# Reading a nanobody interface against ribosomal protein uS5

The target is bacterial small ribosomal subunit protein uS5.

Target sequence: MRPGFEEVVVNIGRVTKVVKGGRRFRFNALVVVGDKNGTIGFGLGKAKEVPDAIKKAVDDAFKNLIKVNIKGTTIAHDIEHKYNSSRILLRPASEGTGVIAGGSARPVIELAGIKDILTKSLGSNNPYNVVRATVDALSRIKA

Starting nanobody, numbered sequentially rather than by an antibody scheme: QVQLQESGGGLVQAGGSLRLSCAASGNTFSIDTMGWYRQAPGKEREFVAAINGDGRTLYADSVKGRFTISRDNAKNTVYLQMNSLKPEDTAVYYCASLSGKYWGQGTQVTVSS

Co-folded model of the target and the binder:
């Protein structure tokens, strides 16, 4: 674990392969990392065992860190961004509003260190697409 | 510091049912994937079930169809409903954050034939 960062497993799933002699199972893990001070990343990992998949996902997340421009406790402006069939809308919110987010977007926003924001997720609720859309949206917020 | 406390274990006859609870204190519970592991004497700790922040679940093949994981984020609690219990389910059951950072102390489940 890198000092100053928190890690959240957003999703864990199973990938089944049909091979000679039966079925083989691998796990995939989606992880978000963040310092709650404007730096976040996300990653994917696959392995035969759950802990190994998570470790790989954490390593991947730390290779892809991005900076988020935070204005006080919130973001500076509205933004809408789409990744595949997932669309995310982000709006600034006044102090005390809290993080209004559901599903897979909330871990991204909380680990970025945003305390007040309004969000809406449209389209697919696939965890990877939502996380990707949210990270991409946050990376595009101008100071 | 995050603390996880399991409860609901005990002695039950084969075919019976138990419901385990895991109360959490601290931050990040509502956004993390939570789960249950178990460890029988002399064996490695094994994955049982997981539930992510928005309610998606995953089960080990050995328990699928018999166990149900659920969560109540308002109460910071994860549950494991265990039905059709078998002697092979005898173990100490641990609640955990799946990042592996936080573990409970475990609760003993013993299934007699």
């Amino acid at each position: 674990m890198r000092p100053g960062f928190e890690e959240v497993v957003v999703n864990i799933g199973r990938v089944t392969k049909v091979v000679k002699g039966g079925r083989r199972f691998r796990f995939n893990a989606l992880v978000v990392v963040g310092d709650k001070n404007g730096t976040i990343g996300f990653g994917l990992g696959k392995a035969k065992e759950v802990p190994d998949a998570i470790k790989k996902a954490v390593d991947d997340a730390f290779k892809n860190l991005i900076k988020v421009n935070i204005k006080g406790t919130t973001i500076a402006h509205d933004i809408e961004h789409k990744y595949n069939s997932s669309r995310i809308l982000l709006r600034p919110a006044s102090e005390g509003t809290g993080v209004i987010a559901g599903g897979s977007a909330r871990p991204v926003i909380e680990l970025a260190g945003i305390k007040d924001i309004l969000t809406k997720s449209l389209g697919s609720n696939n965890p990877y697409n939502v996380v990707r859309a949210t990270v991409d949206a946050l990376s595009r917020i101008k100071a | 510091q995050v603390q996880l406390q399991e409860s609901g274990g005990g002695l039950v006859q084969a075919g019976g049912s138990l419901r385990l609870s895991c109360a959490a204190s601290g931050n990040t519970f509502s956004i993390d994937t939570m789960g249950w592991y178990r460890q029988a004497p002399g064996k490695e700790r094994e994955f049982v079930a997981a539930i992510n922040g928005d309610g998606r679940t995953l089960y080990a093949d050995s328990v699928k169809g018999r166990f149900t994981i659920s969560r109540d984020n308002a109460k910071n609690t994860v549950y494991l409903q265990m039905n059709s219990l078998k002697p092979e389910d005898t173990a100490v059951y641990y609640c955990a954050s799946l990042s592996g950072k936080y573990w409970g102390q475990g609760t003993q489940v013993t299934v007699s034939s």

Every structure and change in binding described here comes from computer prediction, not from experiment.

## 1. N52Y+L58K+S99H

What happens when CDR2 and CDR3 change together? The variant ranks far worse than the start. Originally, binder Asn52 hydrogen-bonds to target Val10 and Asn11, Leu58 rests against target Ile12, Gly13 and Phe27, and Ser99 only grazes the surface. The variant cannot be placed reliably, so no single mutation can be blamed.

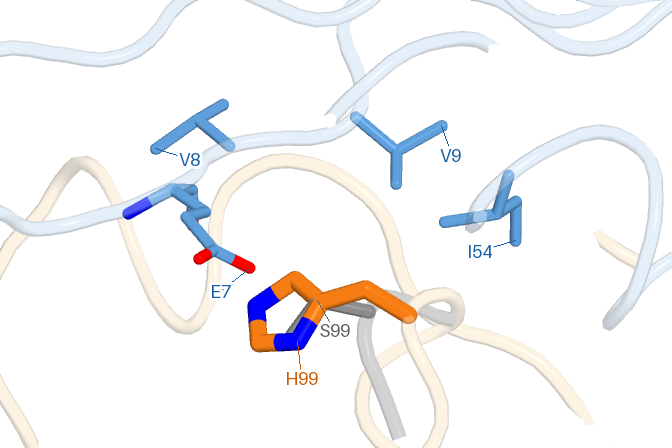
S99H laid onto the earlier pose near target Glu7, Val8, Val9 and Ile54, with the old side chain gray, the new orange and the target blue. In every panel, a dashed line is a polar contact in that particular model; some don't hold up in repeat predictions, and the text doesn't count them.

## 2. D32S+D54K+Y59D

How does this rearrangement of charges in CDR1 and CDR2 fare? It brings a large predicted loss. Binder Ser32 lacks Asp32's packing on target Val8 and its hydrogen bond to Val9. Lys54 trades contact with target Gly103 for a bond to Asn125, which binder Arg56 releases. Position 59 keeps its backbone bond to target Arg14.

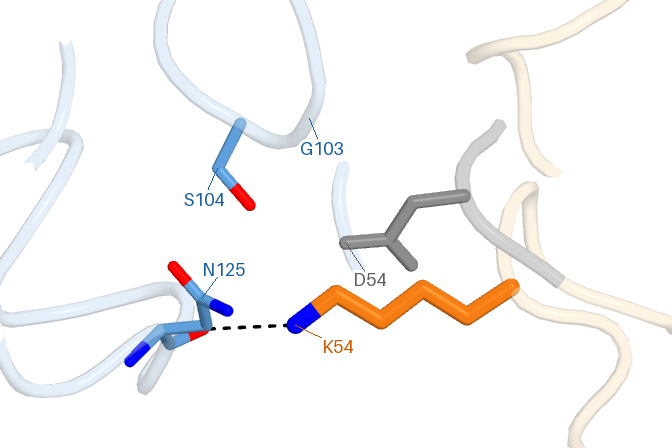
D54K beside target Gly103, Ser104 and Asn125.

## 3. T28I+S30R+K101R

What about an isoleucine and an arginine in CDR1, with another arginine in CDR3? The variant ranks better and becomes the best design so far. The new side chains hardly explain why: Ile28 brushes target Val8, Arg30 approaches the like-charged target Arg106, and Arg101 skims Phe5 and Glu6, whereas Lys101 lay against Met1. Binder Leu98 gains packing on target Ile12, which may help.

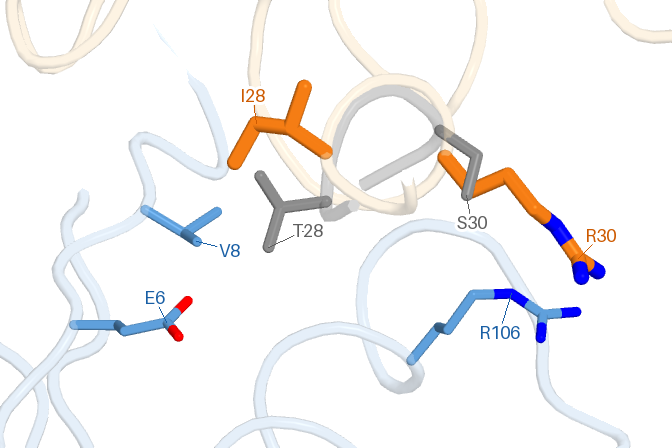
T28I and S30R with target Glu6, Val8 and Arg106.

## 4. R30S+D54E

Does restoring serine in CDR1 while lengthening a CDR2 acid matter? The pair is predicted to be tolerated, without gain, and is not kept. Ser30 leaves target Arg106, while Glu54, like Asp54, packs against target Gly103 and hydrogen-bonds to Ser104. Either acid seems to serve.

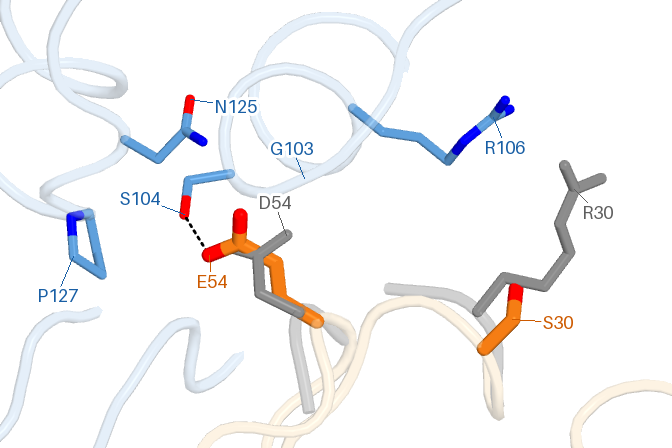
D54E and R30S among target Gly103, Ser104, Arg106 and Asn125.

## 5. G53I+R56N

What if CDR2 grows at one position and shrinks at another? This is predicted to be advantageous, and both mutations carry forward. Where glycine had no steady contact, Ile53 lies against target Gly103 and Pro107. Asn56 abandons Arg56's contacts with target Asn125 and Pro127, and binder Ser99 gains a bond to the target's Glu7 backbone. New nonpolar packing may outweigh the losses, though neither mutation is tested alone.

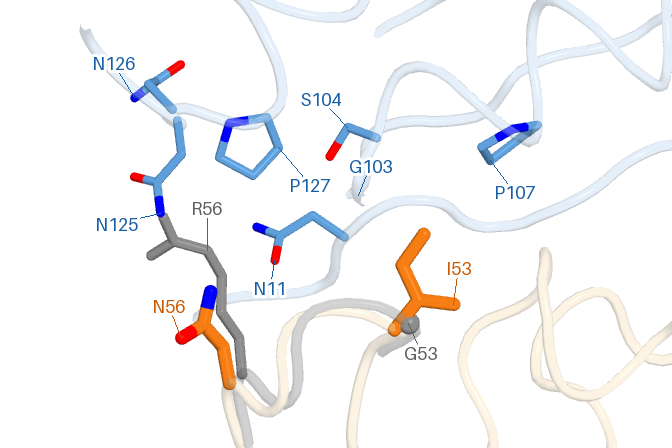
R56N and G53I with target Asn11, Gly103, Pro107, Asn125 and Pro127.

## 6. R101K

Does it matter which basic residue occupies this CDR3 position? The ranking hardly moves, and arginine stays. Arg101 lies against target Met1 and Glu6, while lysine only grazes Glu6, so that packing appears dispensable.

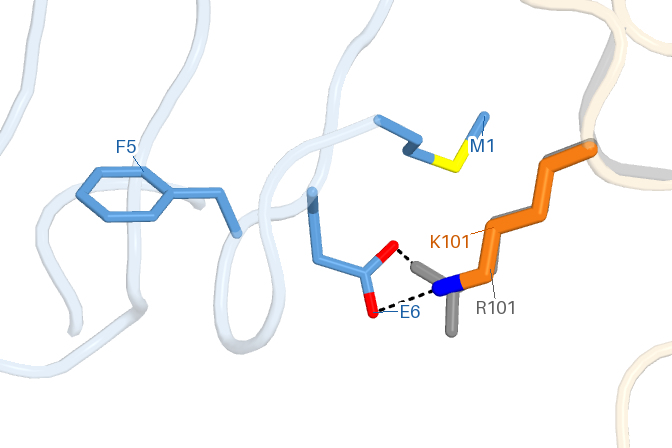
R101K near target Met1, Phe5 and Glu6.

## 7. I53V

What does removing one carbon from this CDR2 side chain do? The predicted effect is neutral, and isoleucine remains. Valine keeps the contact with target Gly103 but not Pro107, suggesting that a smaller branched side chain suffices.

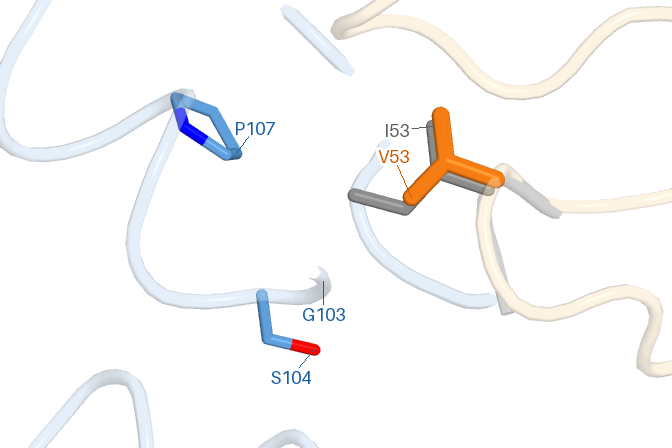
I53V beside target Gly103, Ser104 and Pro107.

## 8. I31Y+N52Y+L58A

How do tyrosines in CDR1 and CDR2 fare alongside a CDR2 alanine? The variant is a far poorer predicted binder, with no dependable pose. Binder Ile31 had nestled among target Val8, Arg106, Pro107 and Glu110. Tyrosine might crowd that spot, but Asn52's hydrogen bond and Leu58's packing are disturbed too.

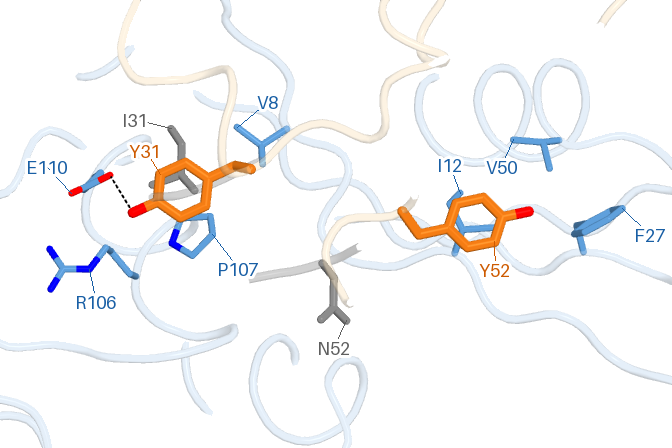
I31Y and N52Y with target Val8, Ile12, Phe27, Arg106, Pro107 and Glu110.

## 9. Y59E

What follows when an acid replaces a CDR2 aromatic? A predicted gain makes this the best design so far. Tyr59 had only light contact with target Arg14, whereas Glu59 hydrogen-bonds to it through the backbone. That bond needs no particular side chain, so the explanation is incomplete, although negative charge may suit this basic region.

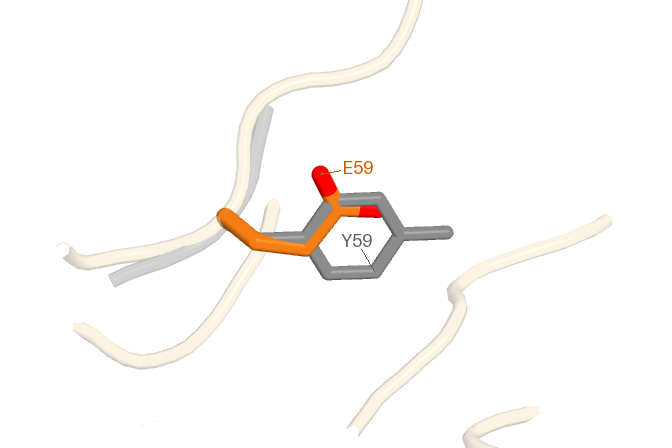
Y59E, with no target residue close enough to be drawn.

## 10. N52Y+L58F

Is there room for two new rings in CDR2? The variant ranks much worse, and its placement is uncertain. Binder Asn52 had bonded to target Asn11, and Leu58 had covered Ile12, Gly13, Arg14 and Phe27. Extra bulk along this strand is a plausible cause.

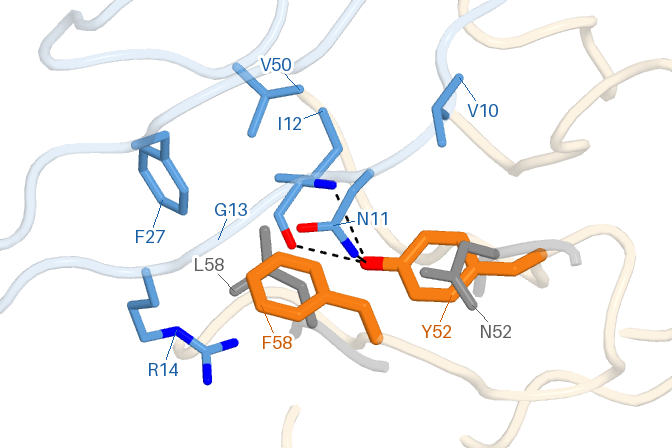
L58F and N52Y along target Val10 to Arg14 and Phe27.

## 11. N52D+S99D+R101Y

What about new acids in CDR2 and CDR3, together with a CDR3 tyrosine? They are predicted to be severely damaging, and no reliable pose emerges. Asp52 lacks the amide with which Asn52 could donate a bond to target Asn11. Asp99 would sit near the acidic target Glu7, and Tyr101 cannot reproduce the salt bridge that Arg101 now makes with Glu6. Any of these could contribute.

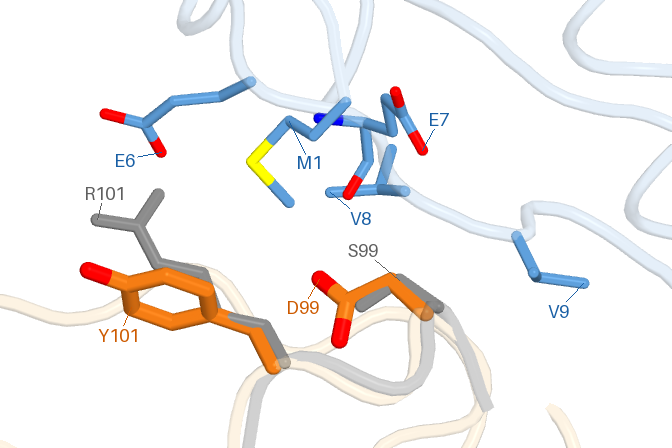
S99D and R101Y laid onto the earlier pose near target Met1 and Glu6 to Val9.

## 12. N56T

Does swapping one small polar CDR2 residue for another register? The variant ranks about level and is set aside. Both side chains merely brush target Asn11. Binder Asn52 gains contacts with target Asn11 and Ile12 while Ile53 leaves Pro107, with no evident net effect.

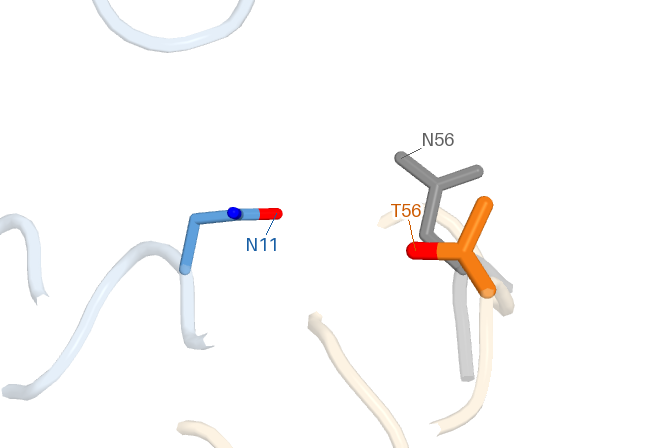
N56T beside target Asn11.

## 13. D54N+L98Y

What comes of an amide in CDR2 and a ring in CDR3? The predicted loss is large. Asn54 keeps the bond to target Ser104 but has no charge. Tyr98 retains target Val9 and Ile54 but exchanges Ile12 for Val50, and binder Asn27 loses its bond to target Glu110. Either mutation could be responsible.

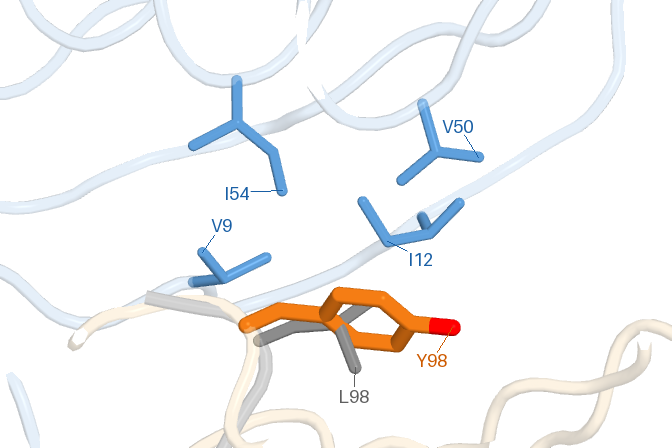
L98Y among target Val9, Ile12, Val50 and Ile54.

## 14. D54S+L58D

Can an aspartate move from one CDR2 position to another? The result is a much poorer predicted binder. Ser54 loses the bond to target Ser104. Asp58 forms a salt bridge with target Arg14 but gives up leucine's packing on Ile12, Gly13 and Phe27. The new bridge apparently cannot offset these losses.

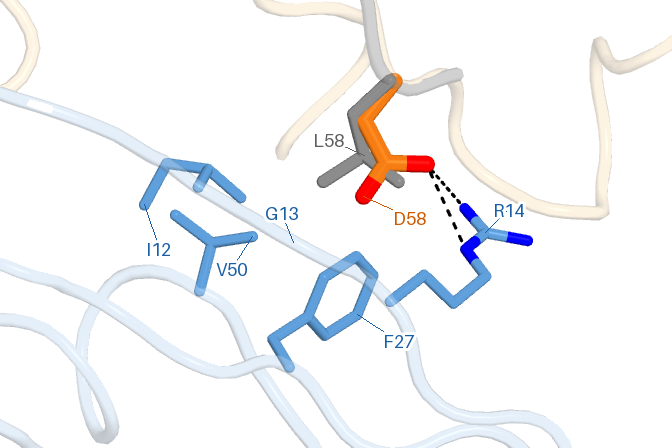
L58D with target Ile12, Gly13, Arg14 and Phe27.

## 15. D54H

How does histidine compare with aspartate at this CDR2 position? It ranks far worse. His54 still bonds to target Ser104 and adds packing on Gly103, so the contacts do not explain the drop. Glutamate was tolerated here, while every variant without an acid fared badly. Negative charge may therefore matter, perhaps because target Arg106 lies in the same region.

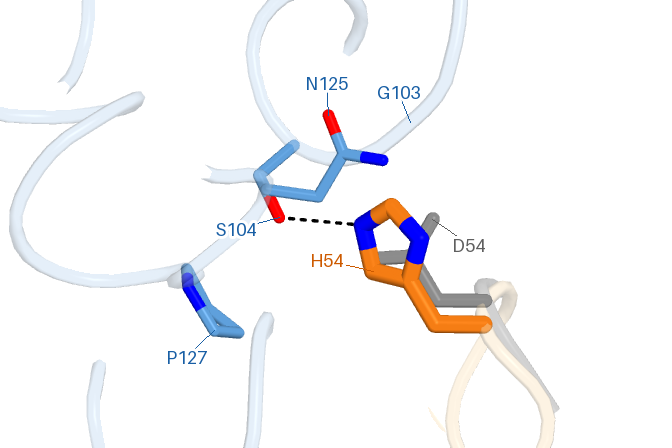
D54H near target Gly103, Ser104, Asn125 and Pro127.

## 16. N52Y+S99R

What happens with larger side chains in both CDR2 and CDR3? The change is predicted to be heavily damaging, leaving no trustworthy pose. Binder Ser99 had only skimmed target Glu7 to Val9, while Asn52 had bonded to Asn11. Every variant replacing Asn52 has lost a reliable pose, which casts suspicion on that position, though it never changes alone.

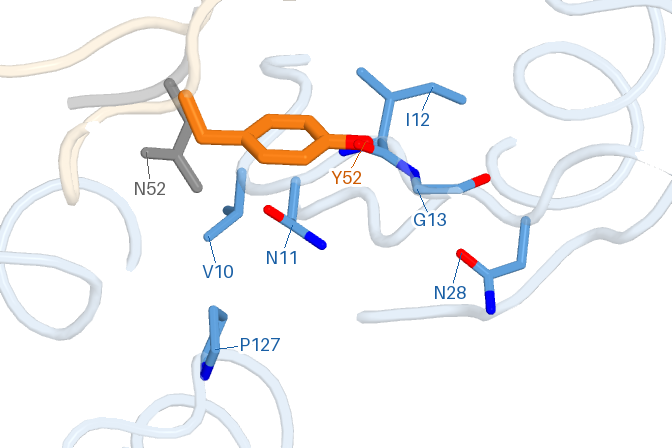
N52Y laid onto the earlier pose near target Val10, Asn11, Ile12 and Gly13.

## 17. L98D

Can an acid stand in for this CDR3 leucine? The variant ranks much worse. Leu98 lies against target Val9, Ile12 and Ile54, while aspartate reaches only Val9 and Ile12. Putting a charge against this nonpolar patch probably costs hydration with little in return.

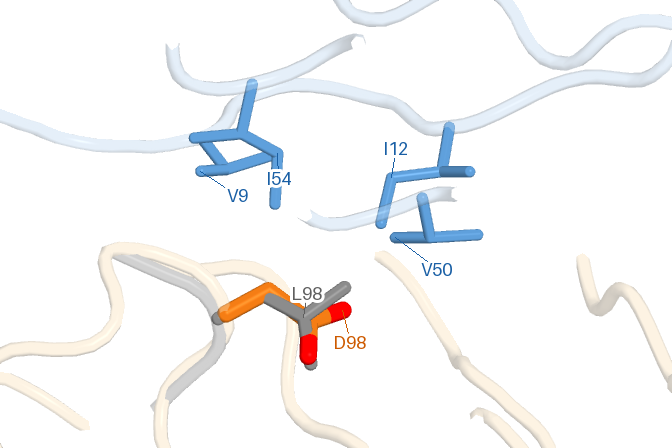
L98D among target Val9, Ile12, Val50 and Ile54.

## 18. L58F

What does phenylalanine do on its own in CDR2? It produces a large predicted loss. Phe58 touches the same target residues as leucine: Ile12, Gly13, Arg14 and Phe27. However, binder Ile53 leaves target Gly103 and Pro107, and Thr33 loses its bond to Val10. The larger ring may shift the nanobody, disturbing contacts elsewhere.

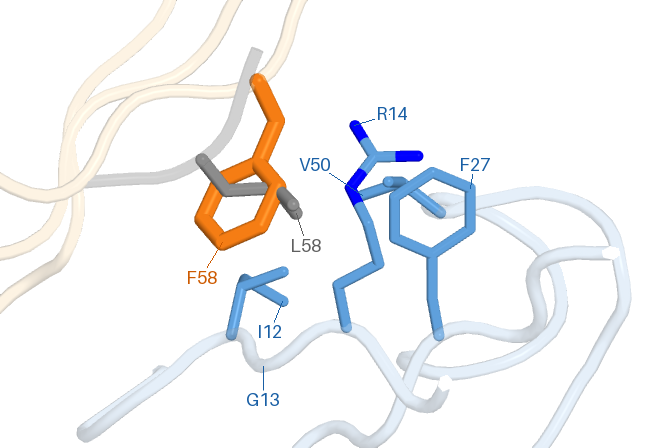
L58F against target Ile12, Gly13, Arg14 and Phe27.

## What this target wants from a binder

The best design overall is variant 9, which carries T28I+S30R+G53I+R56N+Y59E+K101R. It ranks far better than the start, and its interface is predicted with confidence.

Final sequence: QVQLQESGGGLVQAGGSLRLSCAASGNIFRIDTMGWYRQAPGKEREFVAAINIDGNTLEADSVKGRFTISRDNAKNTVYLQMNSLKPEDTAVYYCASLSGRYWGQGTQVTVSS

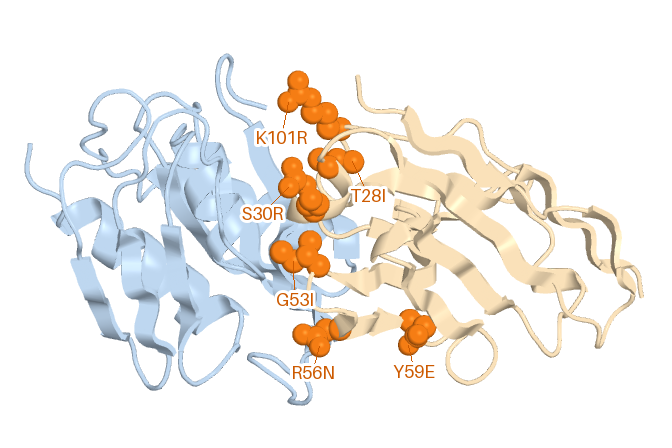
The final complex, with the target pale blue, the binder pale orange and side chains that differ from the start as orange spheres.

The predictions favor a binder that follows the target strand from Val8 to Arg14. Binder Asp32 and Thr33 hydrogen-bond to that strand's backbone, and Asn52 bonds to Asn11. Aliphatic side chains supply the main packing: Ile31 by target Val8 and Pro107, isoleucine or valine at 53 by Gly103, Leu58 by Ile12 and Phe27, and Leu98 by Val9, Ile12 and Ile54.

Acids are favored at binder position 54, beside target Ser104, and glutamate at 59, near the salt bridges from framework Asp61 to target Arg14 and Arg26. Position 56 accepts asparagine or threonine, and 101 accepts arginine or lysine.

The clearest changes to avoid are phenylalanine at 58, aspartate at 98 and histidine at 54, each predicted to be very damaging alone. Replacing Asn52 also looks risky, although that evidence comes only from combined mutations.